Biochemist: Our target is the omega subunit of a bacterial DNA-directed RNA polymerase, from Bacillota, a small protein that helps the polymerase assemble. The chain may be a single domain of it.
Target sequence: MLYPSTNELMTKVDSRYTLVVAVAKRARQLIDGNEPKVKAPSLKPVSIATHEIVEDVVTYTPAVEEKDRKVNE
The binder is an 86-residue minibinder built from three helices.
Starting binder sequence: SIEEYVDPLVYRKIKAAMERNPEEVISDLTSLAAILTKEISEDQAELAADPGDESVKGEVRAHQDLLKMTQAFLIVVRILLKEMNQ

In silico complex, binder last:
Amino acid sequence: MLYPSTNELMTKVDSRYTLVVAVAKRARQLIDGNEPKVKAPSLKPVSIATHEIVEDVVTYTPAVEEKDRKVNE
Amino acid sequence: SIEEYVDPLVYRKIKAAMERNPEEVISDLTSLAAILTKEISEDQAELAADPGDESVKGEVRAHQDLLKMTQAFLIVVRILLKEMNQ
Repeated sequence: MLYPSTNELMTKVDSRYTLVVAVAKRARQLIDGNEPKVKAPSLKPVSIATHEIVEDVVTYTPAVEEKDRKVNE
Repeated sequence: SIEEYVDPLVYRKIKAAMERNPEEVISDLTSLAAILTKEISEDQAELAADPGDESVKGEVRAHQDLLKMTQAFLIVVRILLKEMNQ
């Protein structure tokens, strides 16, 4: 398993700030006991979170864009 | 100005997020910095026990990049907080 580079992660988010927030929120979810969505080479929450982002199984939507994305509700 | 520490898109996003919910921004950034610091320390201990572990070396590099970004963003947040507390 190749480690996701910053450049690879940046293909999945619209900014470095979005990346950092997405990782922060997902790492906290994993610490709180949520199940990983990928098989990562590490059990560390940030490592798992970055692999999840690279594999397109999680995303973070900035709060400003949330109301524009209510089509599935 | 603080735009010199982060690109204009990042600055705009941090400023907008601080206007909406500064406590959430601070919580996200400070918790990530703490988690990254802990995970880097754990990785470095693993490398001391197995110096040839290329997987752990890669993780350290990626985590250090994220930590540098997080720390730069906290600098911007601290400046914005001073402006908001005036």
Where does it sit, and how far can I trust what you tell me?

Structural biologist: It sits along the target helix running from Arg16 to Ile31, and also touches the N-terminal loop around Tyr3 and the stretch from Pro41 to Ser47. The site mixes oily residues (Leu19, Val20, Val23, Val46) with basic ones (Arg16, Lys25, Arg28, Lys44). Everything here is computed: the structures are models, and a structure predictor's score for the interface, not a laboratory measurement, settles each outcome. Each trial is judged against the best design so far, the parent sequence.

Biochemist: Start with helix 3. If E59M and M69E were made together, would binding to the target suffer?

Structural biologist: Yes, binding is predicted to suffer, so the parent sequence stays. The binder's Glu59 hydrogen-bonds to the target's Tyr3 and Ser47; Met59 keeps only faint contact there. Met69 packs on Thr6, Arg16 and Val20, while Glu69 forms a salt bridge with Arg16 but gives up the other two. A likely reason is that methionine can't replace glutamate's polar contacts, though the trial doesn't separate the two swaps.

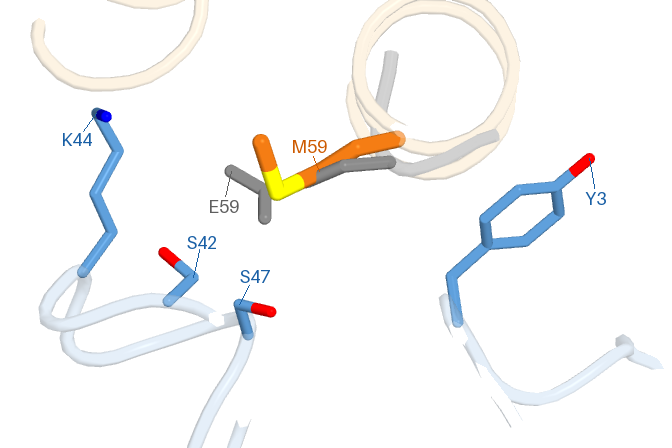
Close-up of E59M, with the old side chain in gray, the new one in orange and the target's Tyr3, Ser42, Lys44 and Ser47 in blue. These views use one predicted model apiece and draw its polar contacts as dashes; some don't hold up in repeat predictions, and the text doesn't count them.

Biochemist: Should I prioritize L9F plus E24H when choosing which binders to make?

Structural biologist: No particular reason; predicted binding is unchanged, and neither swap is kept. On helix 1, Leu9 packs on the target's Ser15, and Phe9 reaches Asp14 as well. On helix 2, Glu24 has a salt bridge with Lys25 that His24 loses. Perhaps that salt bridge adds little, or the larger ring at position 9 offsets its loss.

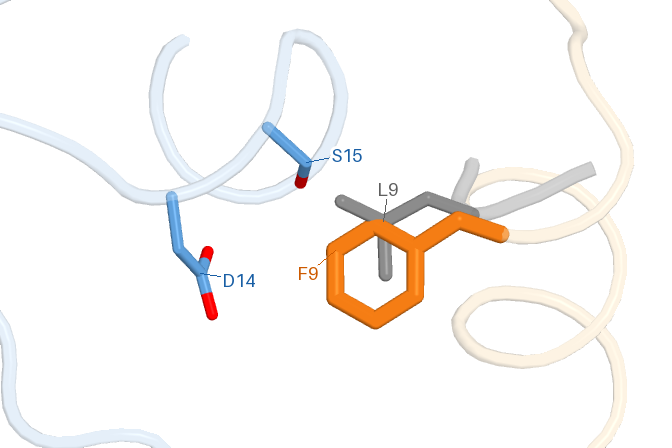
Close-up of L9F beside the target's Asp14 and Ser15.

Biochemist: After K13N and E59N, does the binder bind the target more or less avidly?

Structural biologist: Less avidly, by the prediction, so the parent sequence is unchanged. The binder's Lys13, on helix 1, pairs with the target's Asp14. Asn13 has no charge to do that, though it hydrogen-bonds to Ser15 and packs on Tyr17. Asn59 loses the hydrogen bonds Glu59 makes to Tyr3 and Ser47. Either loss could matter, and the pair can't be split from this trial.

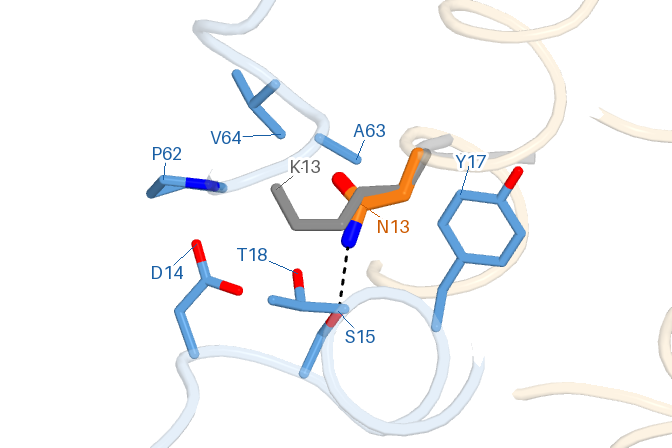
Close-up of K13N, with the target's Asp14, Ser15 and Tyr17 among the residues drawn.

Biochemist: Does the variant with E42T and G58H show enhanced affinity over the parent sequence?

Structural biologist: No, its predicted affinity is comparable, and the parent sequence carries on. The binder's residue 42, on helix 2, lies against the target's Lys44, and Thr42 still packs there. Residue 58, on helix 3, grazes Tyr3 as either glycine or histidine. With so little altered at the interface, a flat result is unsurprising.

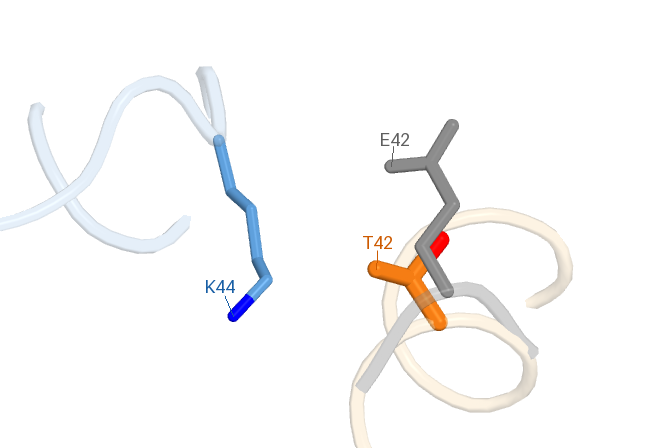
Close-up of E42T beside the target's Lys44.

Biochemist: True or false: with F73N, the binder no longer binds the target as well as the parent sequence.

Structural biologist: False; it is predicted to bind just as well, though not better, so Phe73 stays. This helix 3 residue packs on the target's Arg16, Tyr17 and Val20, and Asn73 keeps only Tyr17. Elsewhere the binder's Val25 gains Tyr17, Met69 gains Leu19 and Thr70 gains Val20. Those new contacts may make up for the lost ring.

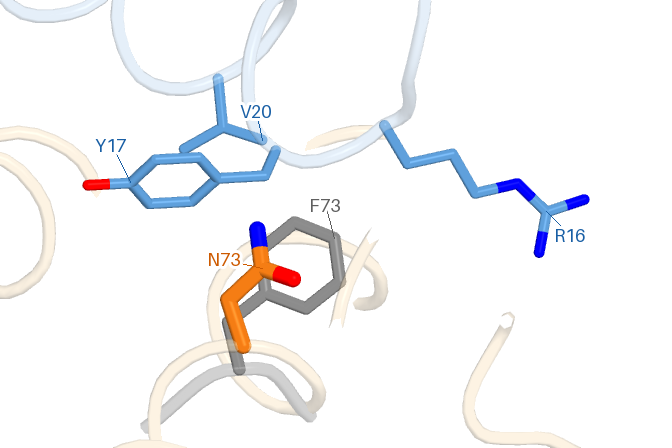
Close-up of F73N with the target's Arg16, Tyr17 and Val20.

Biochemist: If D28Y and E42Y were made, both on helix 2, would binding suffer?

Structural biologist: No, it is expected to hold steady, and the parent sequence remains. Asp28 has salt bridges with the target's Lys25 and Arg28. Tyr28 gives those up but packs on both residues and on Ala24. Tyr42 packs on Lys44 much as Glu42 does. An aromatic ring can lie against long basic side chains, which may balance the lost charge.

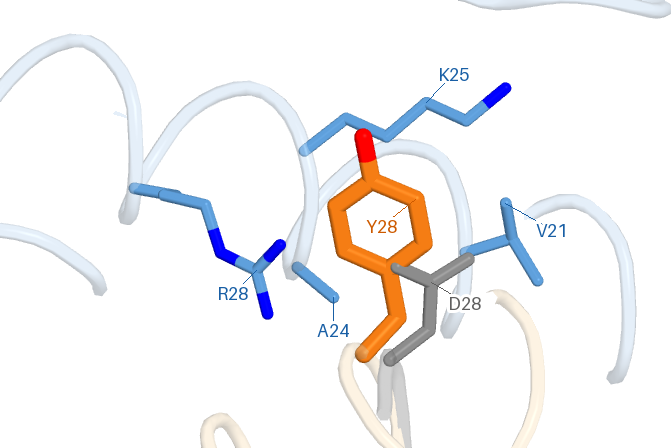
Close-up of D28Y with the target's Val21, Ala24, Lys25 and Arg28.

Biochemist: Should I prioritize E42R, which puts a positive charge near the target's Lys44?

Structural biologist: No particular reason; modelled binding is unchanged, so Glu42 is retained. Glu42 packs on Lys44, while Arg42 makes only slight contact with it. Two like charges would normally repel, but the weak contact suggests that arginine simply stays clear of the lysine. The binder's Met69 also loses its packing on Thr6, with no visible cost overall.

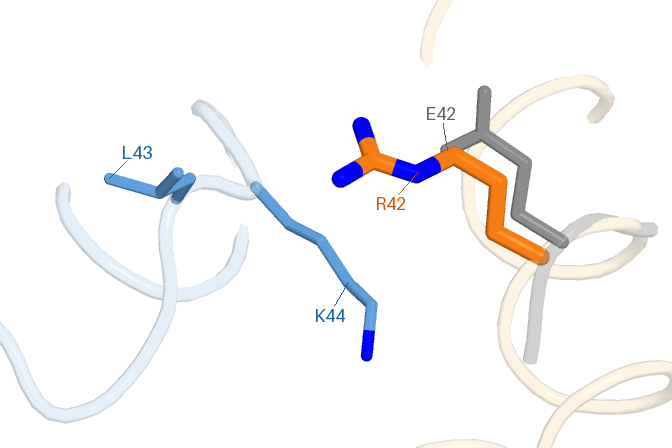
Close-up of E42R with the target's Leu43 and Lys44.

Biochemist: After D65E and T70S on helix 3, does the binder bind more or less avidly?

Structural biologist: Apparently neither; computed binding looks unchanged, and both original residues stay. Asp65 hydrogen-bonds to the target's Thr6, and Glu65 does the same. Residue 70 lightly touches Val20 as threonine or serine. Both are conservative swaps, which probably explains the result.

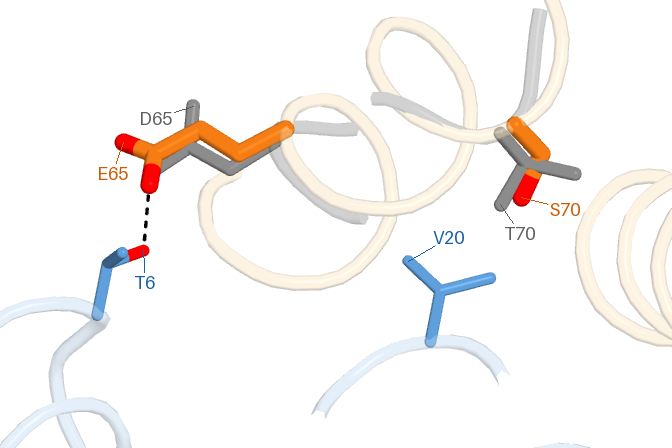
Close-up of D65E and T70S with the target's Thr6 and Val20.

Biochemist: Does the variant with K13E and S55A show enhanced affinity over the parent sequence?

Structural biologist: No, comparable, according to the prediction, so neither swap is adopted. Glu13 can't keep Lys13's salt bridge with the target's Asp14, since both are acidic. It does hydrogen-bond to Ser15 and pack on Tyr17, which may compensate. On helix 3, Ser55 only grazes Tyr3, and Ala55 has no lasting contact, so little is given up there.

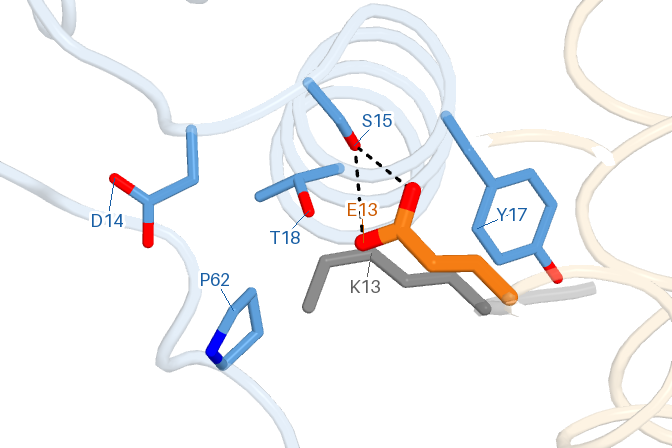
Close-up of K13E, with the target's Asp14, Ser15 and Tyr17 among the residues drawn.

Biochemist: True or false: with D43S, which removes an acid on helix 2, the binder no longer binds as well as the parent sequence.

Structural biologist: False; it is predicted to bind better, and D43S becomes part of the parent sequence. That is surprising, because Asp43 has a salt bridge with the target's Lys44 and Ser43 hardly reaches it. In return, the binder's Glu39 gains packing on Pro45 and Glu59 gains packing on Lys44. Perhaps Lys44 is better served by the other acids around it, but the contacts don't settle the matter.

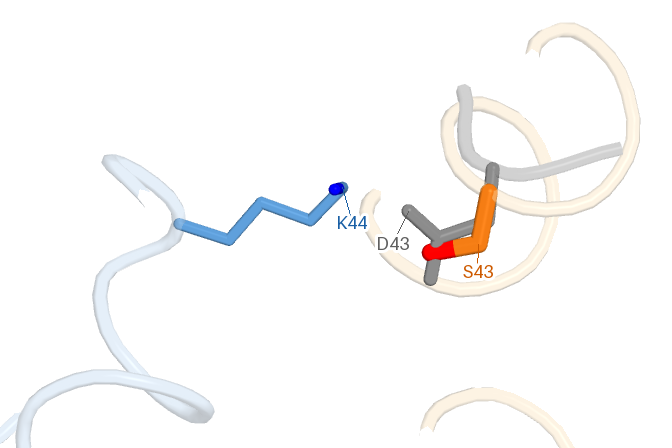
Close-up of D43S beside the target's Lys44.

Biochemist: If E59W and F73L were made in this new parent, would binding suffer?

Structural biologist: Yes, predicted binding suffers, and the parent sequence stands. Glu59 now has a salt bridge with the target's Lys44, hydrogen bonds to Ser42 and Ser47, and packing on Tyr3. Trp59 packs on Tyr3 and Ser47 but has no charge for the lysine. Leu73 loses Arg16 while keeping Tyr17 and Val20. Losing the acid is a plausible cause, but the trial doesn't isolate it.

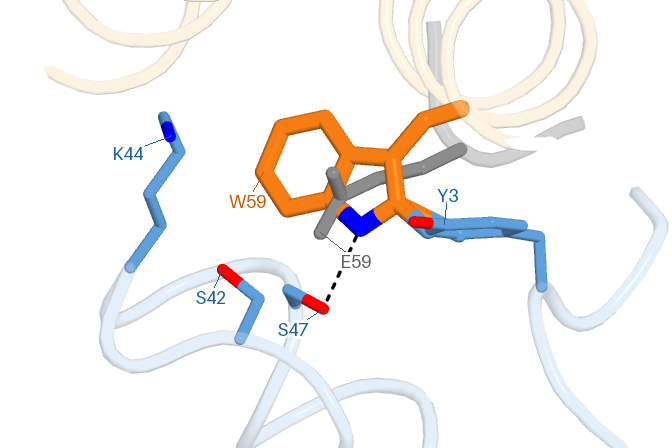
Close-up of E59W with the target's Tyr3, Ser42, Lys44 and Ser47.

Biochemist: Should I prioritize E39K, on helix 2?

Structural biologist: No, deprioritize it; binding is predicted to fall, so Glu39 stays. Glu39 hydrogen-bonds to the backbone of the target's Val46 and packs on Lys44, Pro45 and Val46. Lys39 retains only a slight touch on Pro45. The likely reason is charge: a lysine here is poorly matched to a site containing Lys44. The binder's Ile35 also loses Val46, and its His63 loses contacts with Tyr3 and Ser47.

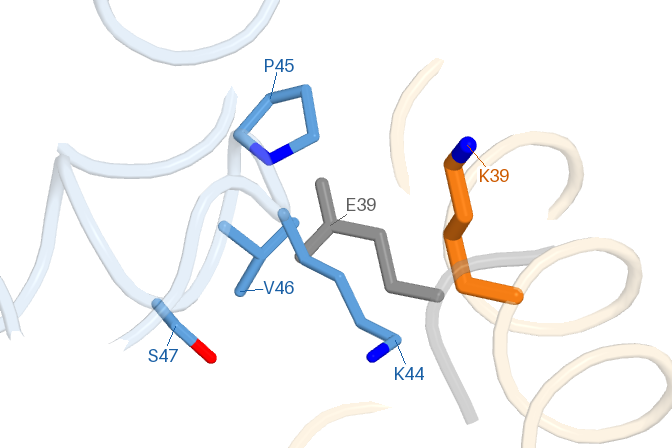
Close-up of E39K with the target's Lys44, Pro45, Val46 and Ser47.

Biochemist: After A62I, a larger oily residue on helix 3, does the binder bind more or less avidly?

Structural biologist: Apparently neither; binding is predicted to stay level, and Ala62 remains. Ala62 packs on the target's Tyr3, whereas Ile62 packs on Thr6 and Leu9 instead. The binder's Glu59 gains a hydrogen bond to Tyr3 as His63 loses one. The added bulk seems to trade contacts rather than add to them.

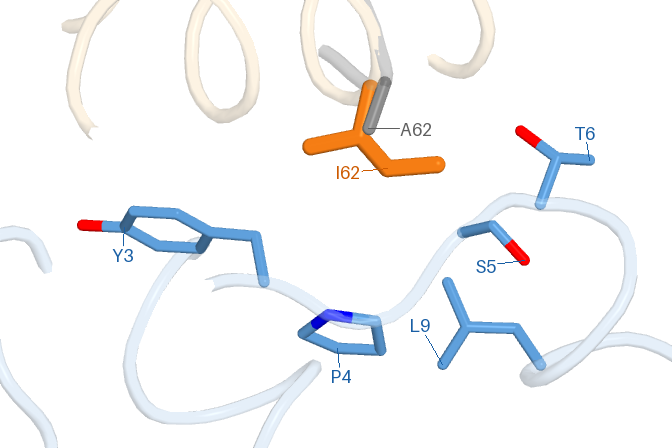
Close-up of A62I, with the target's Tyr3, Thr6 and Leu9 among the residues drawn.

Biochemist: Does the variant with E24M and E39R show enhanced affinity over the parent sequence?

Structural biologist: No, diminished, and by a large margin in the prediction; the parent sequence is kept. Arg39 packs on the target's Lys44 but sets like charge beside it, and the contacts with Pro45 and Val46 disappear. Met24 loses the salt bridge with Lys25. Charge repulsion at Lys44 is a reasonable explanation, though the share due to each swap is unknown.

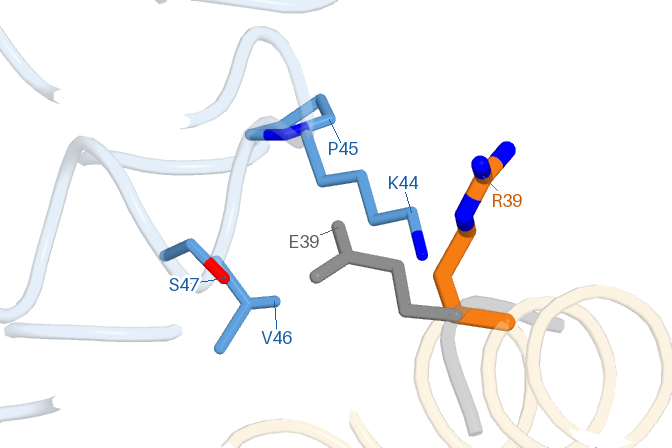
Close-up of E39R with the target's Lys44, Pro45, Val46 and Ser47.

Biochemist: True or false: with E59W as the only swap, the binder no longer binds as well as the parent sequence.

Structural biologist: True, it is predicted to bind less well, so Glu59 stays. Trp59 packs on the target's Tyr3 and Ser42, but the salt bridge with Lys44 and the hydrogen bonds to Ser42 and Ser47 are gone. This time the swap stands alone, so the drop belongs to it. Tryptophan's size evidently doesn't make up for the missing negative charge.

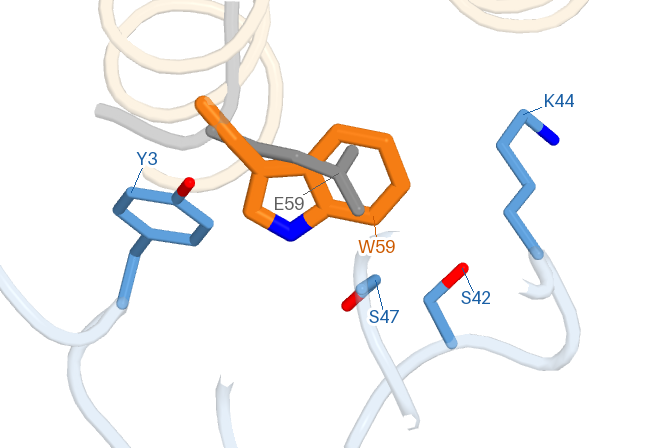
Close-up of E59W as a single swap, with the target's Tyr3, Ser42, Lys44 and Ser47.

Biochemist: If D7S and S55M were made, would binding suffer?

Structural biologist: No, binding is predicted to improve, and both swaps join the parent sequence. Ser55 only brushes the target's Met1 and Tyr3, while Met55 packs on Met1, Leu2, Tyr3 and Pro41. Asp7, in a binder loop, has a faint contact with Arg16 that Ser7 lacks. The longer, oily side chain at 55 is the likelier source of the gain, but D7S isn't tested separately.

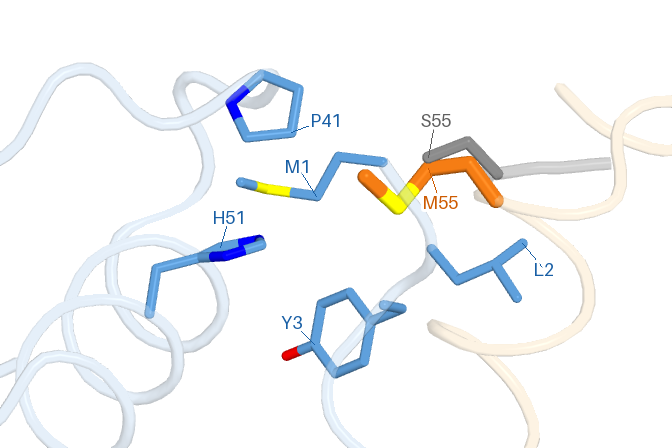
Close-up of S55M with the target's Met1, Leu2, Tyr3, Pro41 and His51.

Biochemist: Should I prioritize E59D plus D65R?

Structural biologist: No, deprioritize the pair; predicted binding falls, and the parent sequence holds. Asp59 keeps the negative charge on a shorter side chain, and only the hydrogen bond to the target's Ser47 survives. Arg65 loses Asp65's hydrogen bond to Thr6. Aspartate may be too short to serve Lys44 and Ser42 as well, but D65R could share the blame.

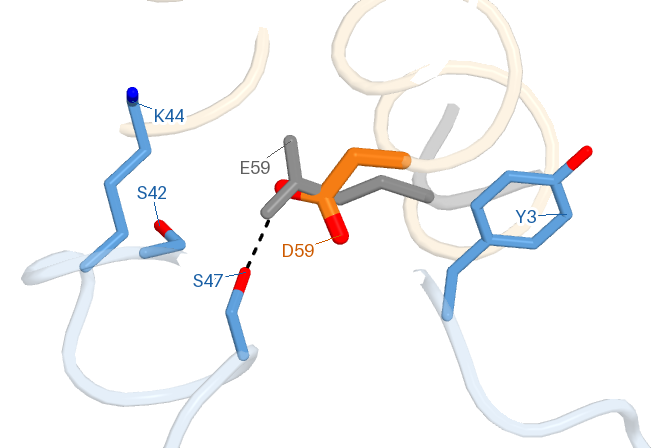
Close-up of E59D with the target's Tyr3, Ser42, Lys44 and Ser47.

Biochemist: After M55Y and F73Q, does the binder bind the target more or less avidly?

Structural biologist: More avidly, the prediction says, and both swaps enter the parent sequence. Tyr55 gives up Met1 but keeps Leu2, Tyr3 and Pro41 on the target, and adds packing on Ser42 and His51 plus a hydrogen bond to His51. Gln73 still packs on Tyr17 and Val20, and its side chain hydrogen-bonds to the backbone of Arg16. Tyrosine and glutamine both add polar groups that find partners, which may explain the gain, but neither swap can claim it alone.

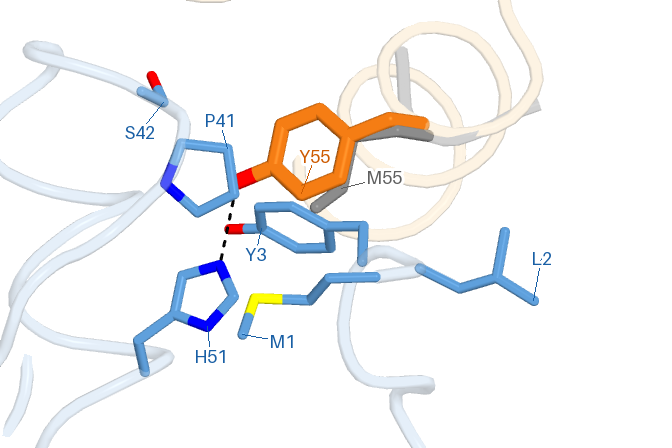
Close-up of M55Y, with the target's Leu2, Tyr3, Pro41, Ser42 and His51 among the residues drawn.

Biochemist: Does the D28W variant show enhanced affinity over the parent sequence?

Structural biologist: No, comparable in the prediction, so Asp28 stays. Trp28 packs on the target's Ala24, Lys25 and Arg28, but Asp28's salt bridges with Lys25 and Arg28 go, as does the one from the binder's Glu24 to Lys25. Aromatic packing seems to stand in for charge here, without improving on it.

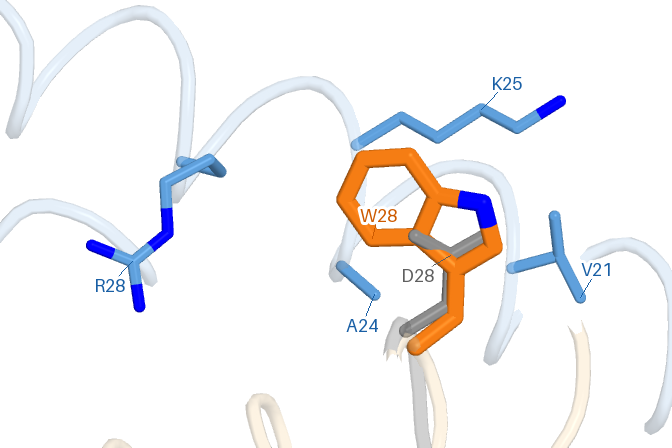
Close-up of D28W with the target's Val21, Ala24, Lys25 and Arg28.

Biochemist: So which sequence is the best overall?

Structural biologist: The parent sequence as it now stands, which carries D7S, D43S, S55Y and F73Q relative to the start. It is predicted to bind far better than the starting design, and the model is confident of its interface. Whether it binds in reality is unknown.
Final binder sequence: SIEEYVSPLVYRKIKAAMERNPEEVISDLTSLAAILTKEISESQAELAADPGDEYVKGEVRAHQDLLKMTQAQLIVVRILLKEMNQ

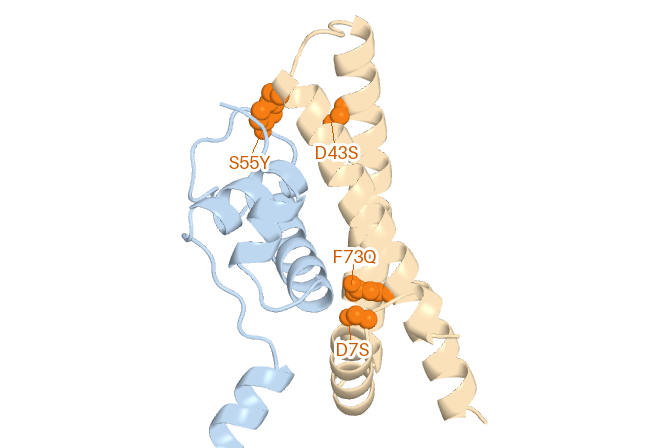
The whole final complex, with the target in pale blue, the binder in pale orange and the side chains that differ from the start as orange spheres.

Biochemist: What does this target want from a binder?

Structural biologist: The predictions favor acids facing Lys44, above all glutamate at binder positions 59 and 39. At 59, tryptophan alone lowers predicted binding, and methionine, asparagine and aspartate each appear in weaker pairs. At 39, lysine alone does harm, and arginine appears in the pair that falls furthest. More acid isn't always better, though, since D43S helps, and position 42 tolerates threonine, arginine or, alongside D28Y, tyrosine.

At position 55, the predictions favor a large side chain that reaches the Tyr3 and Pro41 region. Methionine and then tyrosine both arrive with gains, each alongside another swap. Position 73 doesn't need an oily ring: asparagine holds steady, and glutamine is part of an improved pair. Position 28 accepts either an acid or an aromatic ring beside Lys25 and Arg28.

Between these sites, the binder's Leu32, Ile35, Leu36 and Leu66 cover the target's valines and their oily neighbors. No trial changes them, so keeping them oily is a sensible inference from the contacts, not a tested result. The clearest things to avoid are a positive charge at 39 and the loss of glutamate at 59.